Mutating a nanobody against an IS30-like helix-turn-helix domain

A tyrosine on one of the target's helices lay amid the nanobody's binding loops, with residues from all three CDRs against it. The target was a transposase IS30-like HTH domain-containing protein from Enterobacteriaceae, possibly just one domain of it. Every structure and binding outcome here came from computation, and nothing was measured.

Target sequence: MGCKSGRTWTREELRLLEQHAGKLGVSELARLLGRSTQSVYNRAMRHGLSLRIVTEDEHDQYLCRELYKAGLSIAVIAQKMEMTRNRVFHIVCQAE

Starting nanobody: QVQLVESGGGLVQAGGSLRLSCAASGFTFGNVIMRWYRQAPGKEREWVAAIDWGDGSTYYADSVKGRFTISRDNAKNTVYLQMNSLKPEDTAVYYCNVLSASLGGPFRSYWGQGTQVTVSA

Backbone model:
């Protein structure tokens, strides 16, 4: 079953695109829709949808800071996140 | 009102030692990181050392590792920077800093006024 460029987008596919844009990475969203990543980019652009998501690294940095705000020590966060203590320390210290 | 007061700076010969103190008041200690920064004339302020108040872990910039030691006295709400084997390039104004964190709120940073350290050749 091939889903290549040139295939008309269905209403359900558009609904899924709108639902997941910005929440799933473009590769995962393409896989979900059975479309190429280029097709997903082109369609999202046509509809004014942003496909930028928080990267795994940005997500991990956010979690470290929120865990520290919640009272966890840098050592505990490092263990839970499987990071070095030095890495967690620098993530927390870059917060404003 | 948060207050940070540095002391212990001065003039010292290369190879010598100084101990800086930072007395902190006006906030509830919890998840905070106490830090030392320094700024030499014409240069950007740079981080030197830090201590996590909660677990006592210490962290150092590569340029001072093995020569400087950060420590704390919980009873006095005071952080120390023991500076050994001082070099002329350690000459700077040294600033105490507190980074505080709270659930549901922002991180906030507080600065002291600084204390001058001058290391002569």

Residues are numbered sequentially along each chain, not by an antibody scheme. The tyrosine was target Y68. All mutations were in the nanobody, and each variant was built on and compared with the running best, initially the starting design.

1. R35S, in CDR1, was predicted to bind worse. The arginine had only grazed target C93, yet with serine the nanobody could not be placed with confidence. So faint a contact did not explain the loss, though the arginine's length or charge may have mattered.

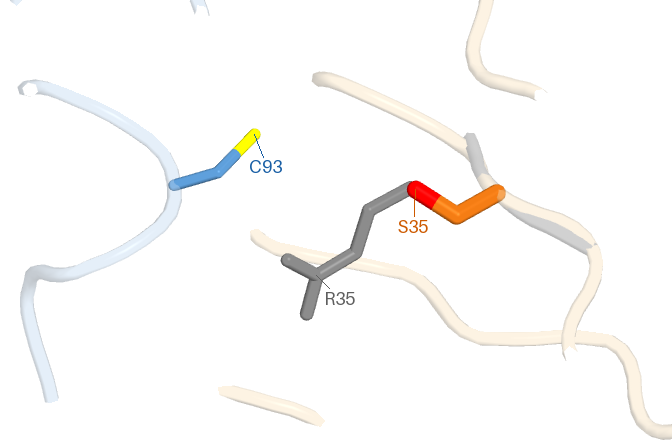
R35S near target C93, overlaid on the earlier pose, with the old side chain gray, the new one orange and target residues blue. Each close-up shows one of several predicted models, with close polar atoms joined by dashes; the text counts only contacts that most of the models share.

2. Y59K, in CDR2, also lowered predicted binding. The tyrosine had rested against target I74, R85, N86 and F89, and the variant had no reliable docked arrangement. Lysine probably suited this patch poorly, since it lacks a flat ring and would bring a positive charge near target R85.

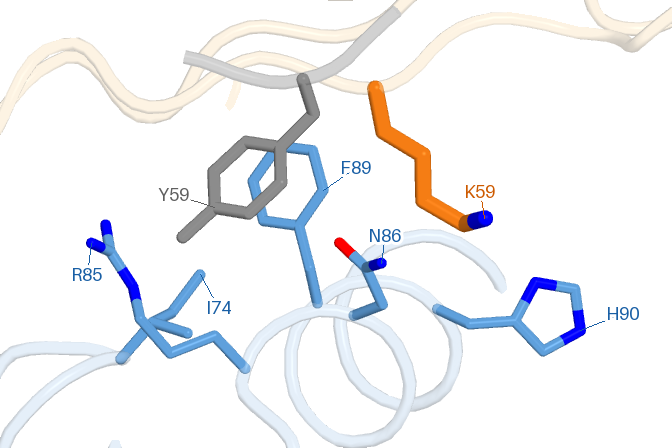
Y59K with target I74, R85, N86, F89 and H90.

3. With L99M+F107N, both in CDR3, predicted binding was far worse. L99 had covered target V92 and C93, while F107 had nestled among target R65, Y68, K69, V92, A95 and E96. No dependable complex emerged. Trading that broadly engaged ring for a small polar amide was the likelier cause, but the mutations were not tested separately.

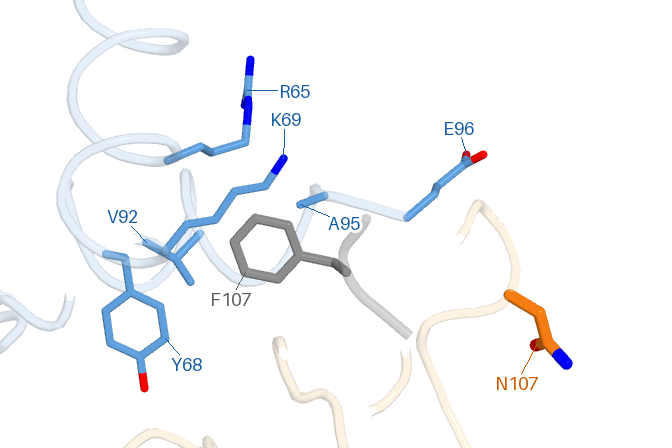
F107N overlaid on the earlier pose, with target R65, Y68, K69, V92, A95 and E96.

4. D52L+Y59F, a CDR2 pair, was predicted to bind far worse. D52 had hydrogen-bonded to target Y68 and touched target I74, and Y59 had lain on the patch around target F89. Leucine cannot make that side-chain hydrogen bond, whereas phenylalanine keeps the ring and drops only a hydroxyl. Chemistry thus pointed toward D52L, although the model was too uncertain to show new contacts.

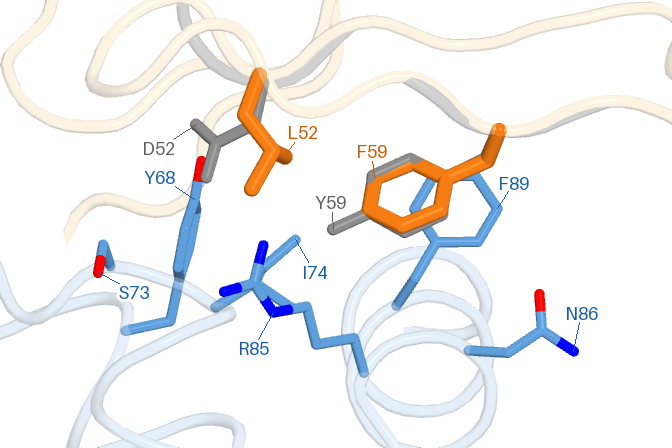
D52L+Y59F overlaid on the earlier pose, with target Y68, S73, I74, R85, N86 and F89.

5. For R35Y+Y59E, the prediction was much worse binding. The variant replaced the arginine beside target C93 and the ring against target I74 and F89, and its placement was unresolved. Glutamate might have paired with target R85, but position 59 had now fared poorly with either charge. That suggested a need for packing, though R35Y could have contributed.

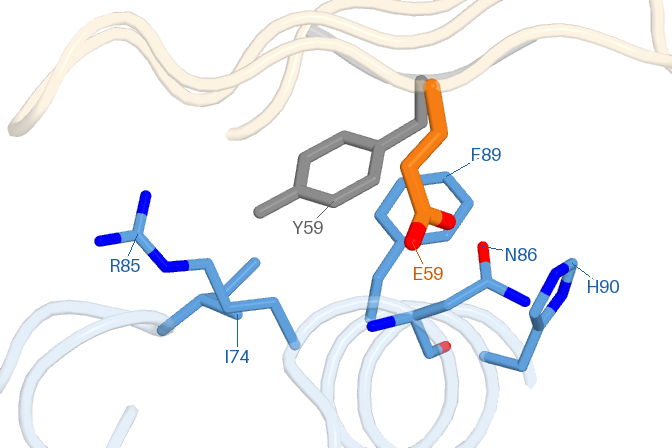
Y59E overlaid on the earlier pose, with target I74, R85, N86, F89 and H90.

6. Y59L+G105L was predicted to bind worse. Leucine kept position 59 hydrophobic but lacked the flat face that had met target F89. In CDR3, G105 had hydrogen-bonded through its backbone to target K69, and a side chain there may have crowded or reshaped the loop. Without a trustworthy complex, neither explanation could be confirmed.

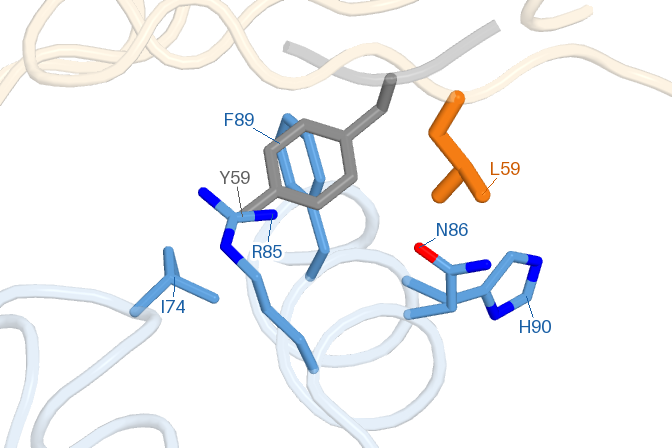
Y59L with target I74, R85, N86, F89 and H90.

7. D52E was predicted to bind better and became the running best. Aspartate had hydrogen-bonded to target Y68. Glutamate, one carbon longer, bonded to the backbone of target I74 instead and still packed against that residue. Nanobody V32 lost its backbone hydrogen bond to target Y68, and nanobody D55 loosened its hold on target S73 and A75. The extra reach apparently found a partner worth those losses.

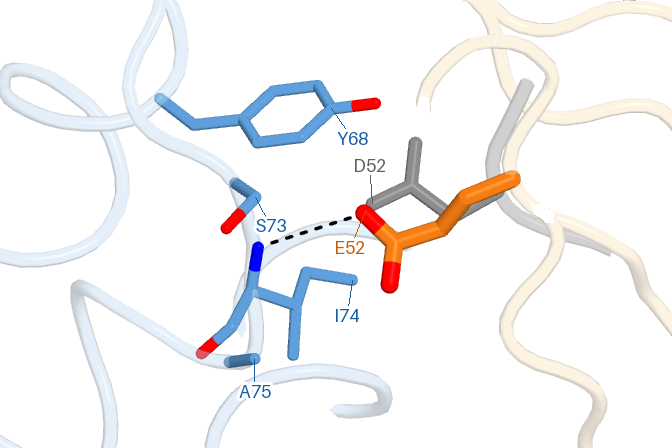
D52E with target Y68, S73, I74 and A75.

8. G54S+Y59F improved predicted binding, and both CDR2 mutations were carried forward. In the running best, Y59 had packed only on target F89, whereas F59 also reached target I74 and R85. S54 brushed target S73 where glycine had made no steady contact, and nanobody E52 now leaned on S73 too. Neither mutation could take sole credit, but phenylalanine was evidently acceptable here, which strengthened the suspicion of D52L in variant 4.

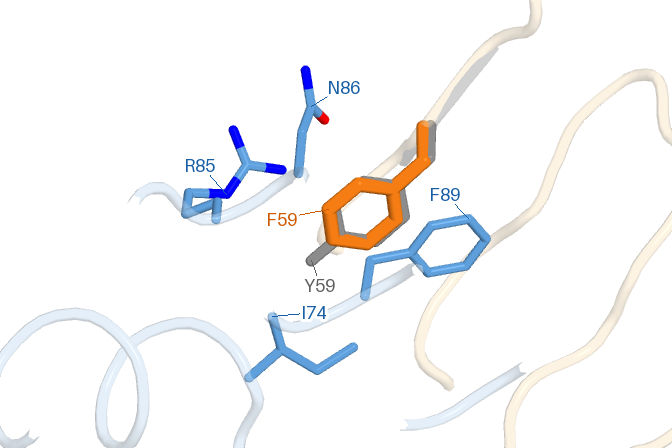
Y59F with target I74, R85, N86 and F89.

9. V32I+S57G was predicted to bind better, and the pair joined the running best. In CDR1, V32 had made only glancing contact with target Y68, while I32 restored the backbone hydrogen bond to it. Since that bond used the main chain, isoleucine may have helped by positioning the loop. In CDR2, position 57 skimmed target R85 both before and after, so the contacts revealed no role for the glycine.

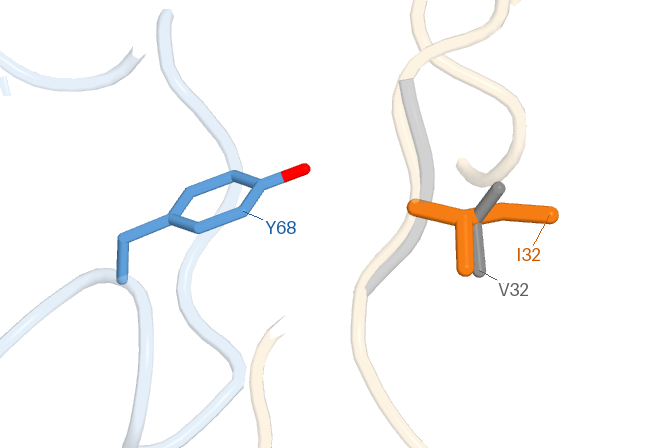
V32I with target Y68.

10. Under D55T+F107L, predicted binding worsened. Position 55 in CDR2 changed little, keeping a light touch on target S73 and losing one on A75. L107 still met target Y68, K69 and A95, but no longer R65, V92 or E96. Nanobody R35 lost a salt bridge that it had by now formed with target E96, L99 lost its packing there, and L103 lost its backbone hydrogen bond to target K69. Leucine was probably too small to seat CDR3 as the ring had.

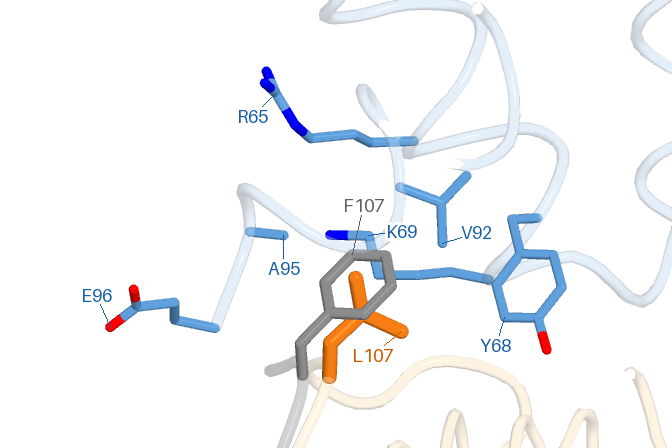
F107L with target R65, Y68, K69, V92, A95 and E96.

11. E52K+L99W was predicted to bind far worse. E52 had packed on target S73 and I74 and bonded to the I74 backbone, while L99 had fitted against target V92, C93 and E96. Lysine cannot accept a hydrogen bond as a carboxylate does, and tryptophan may have been too bulky for the leucine's place. Either could explain why no convincing binding mode remained.

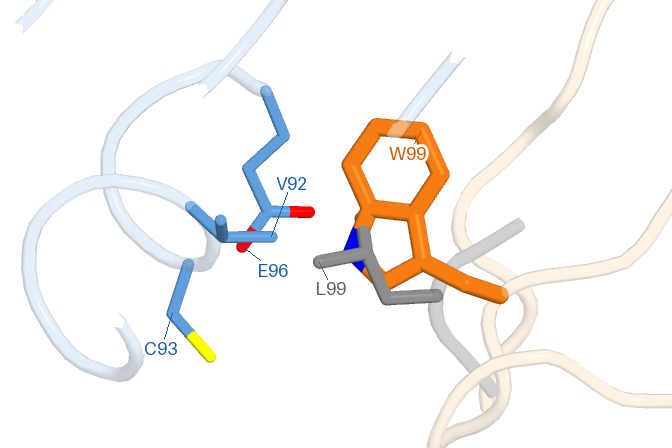
L99W overlaid on the earlier pose, with target V92, C93 and E96.

12. I32F+S109K brought a large drop in predicted binding. F32 kept the backbone hydrogen bond to target Y68. In CDR3, S109 had hydrogen-bonded to target E96, but K109 merely skirted target C93 and A95. Nanobody R35 and L99 also lost their contacts with E96. The visible damage therefore centered on that glutamate, although the larger ring at 32 may have played a part.

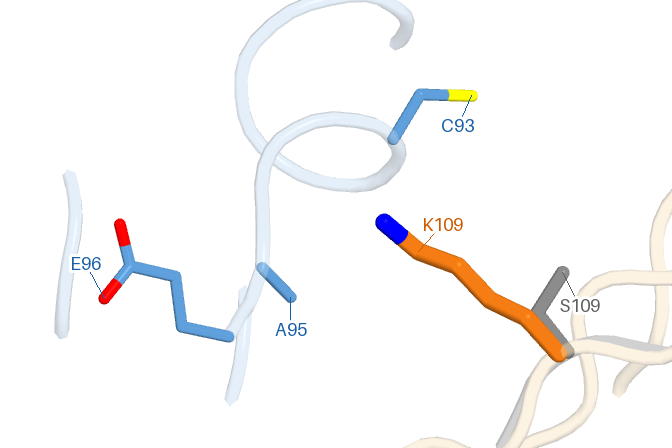
S109K with target C93, A95 and E96.

13. The prediction for I33P+G105L was far worse binding. I33, in CDR1, had packed against both target Y68 and F89, and G105 had supplied a backbone hydrogen bond to target K69. Proline restricts the main chain, and leucine removes glycine's flexibility, so either loop could have been distorted. The models gave no firm orientation, and G105L was again not isolated.

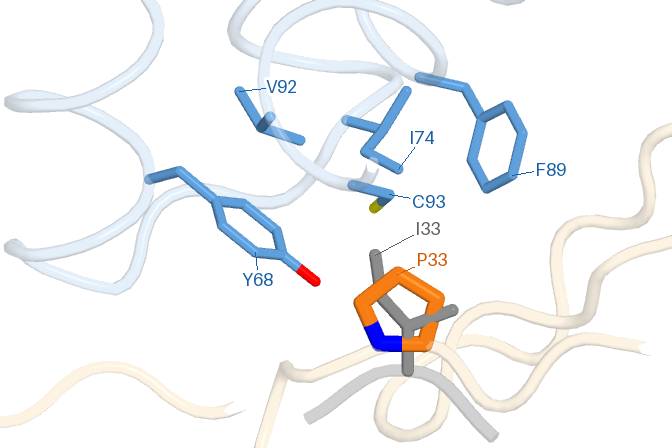
I33P overlaid on the earlier pose, with target Y68, I74, F89, V92 and C93.

14. S102Q+S109K, both in CDR3, was predicted to bind worse. Position 102 stayed at the fringe of target K69. This time K109 packed on target E96 and formed a salt bridge in place of the serine's hydrogen bond. However, nanobody R35 and L99 again lost E96, and I32 lost its bond to target Y68. Both lysine variants suggested that a new charge here displaced existing contacts rather than adding to them.

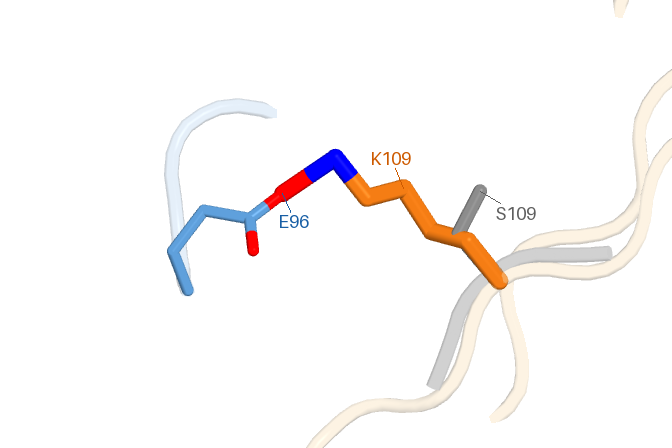
S109K with target E96.

15. F59L+S102T weakened predicted binding. T102, like the serine, hardly met target K69. L59 kept target F89 and gained H90, but gave up I74 and R85. Nanobody I33 gained packing on target V92 and C93, and R35 bonded to the C93 backbone. Meanwhile, framework W47 left target F89, and E52 lost both target S73 and its bond to I74. Without the ring, the nanobody seemed to shift away from its CDR2 anchors.

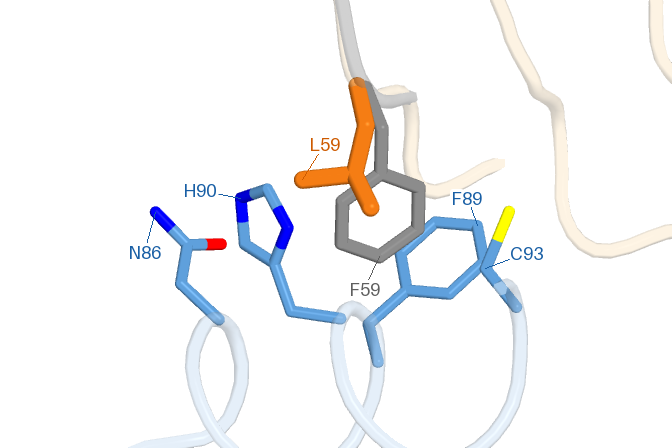
F59L with target N86, F89, H90 and C93, the old binder overlaid on the new pose.

16. E52G+D55E was predicted to bind far worse. Glycine removed the side chain that had met target S73 and I74, while D55 had only brushed target S73 and A75. The variant could not be docked with any certainty. Losing E52 was the more plausible cause, and an extra glutamate at 55 did not compensate.

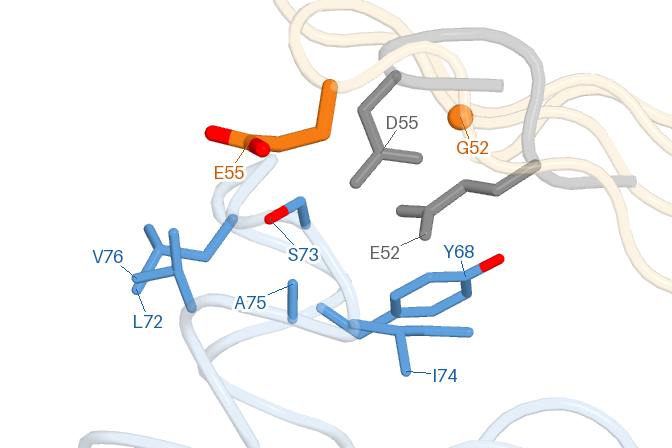
E52G+D55E with target Y68, L72, S73, I74, A75 and V76.

The best design overall was variant 9, carrying V32I+D52E+G54S+S57G+Y59F. It was predicted to bind far better than the starting nanobody, with a moderately confident interface.

Final nanobody: QVQLVESGGGLVQAGGSLRLSCAASGFTFGNIIMRWYRQAPGKEREWVAAIEWSDGGTFYADSVKGRFTISRDNAKNTVYLQMNSLKPEDTAVYYCNVLSASLGGPFRSYWGQGTQVTVSA

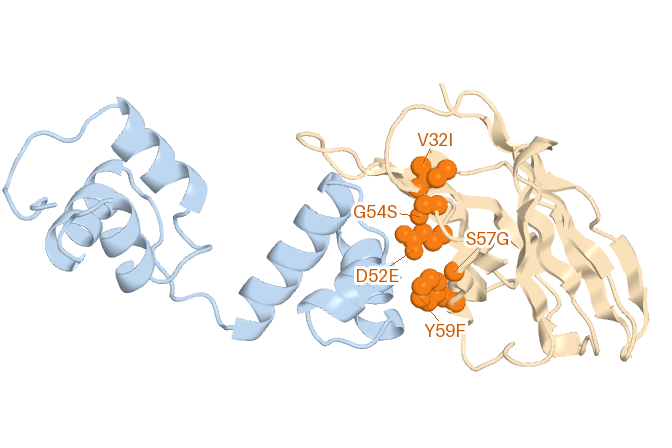
The final complex, with the target pale blue, the nanobody pale orange and side chains that differ from the start as orange spheres.

The predictions favored aromatic rings at two nanobody positions: F59 against target I74, R85 and F89, and F107 in the patch spanning target Y68, K69 and V92. Medium-sized hydrophobic side chains, I33 and L99, lay on target Y68 and F89 and on V92 and C93, respectively. Framework W47 covered target F89 and H90 but was never mutated.

Among polar contacts, the models preferred glutamate at 52, long enough to reach the target I74 backbone, and R35 with a small S109 sharing target E96. Nanobody N31 and I32 held the target Y68 region, while the backbones of L103 and G105 held target K69.

The predictions argued against losing either ring, removing the acid at 52, shortening R35 or placing lysine at 109. Proline at 33 and extra bulk at 32, 99 or 105 also looked unfavorable, though these were tested only in pairs. The modelled gains came from modest substitutions in CDR1 and CDR2 that left CDR3 unchanged.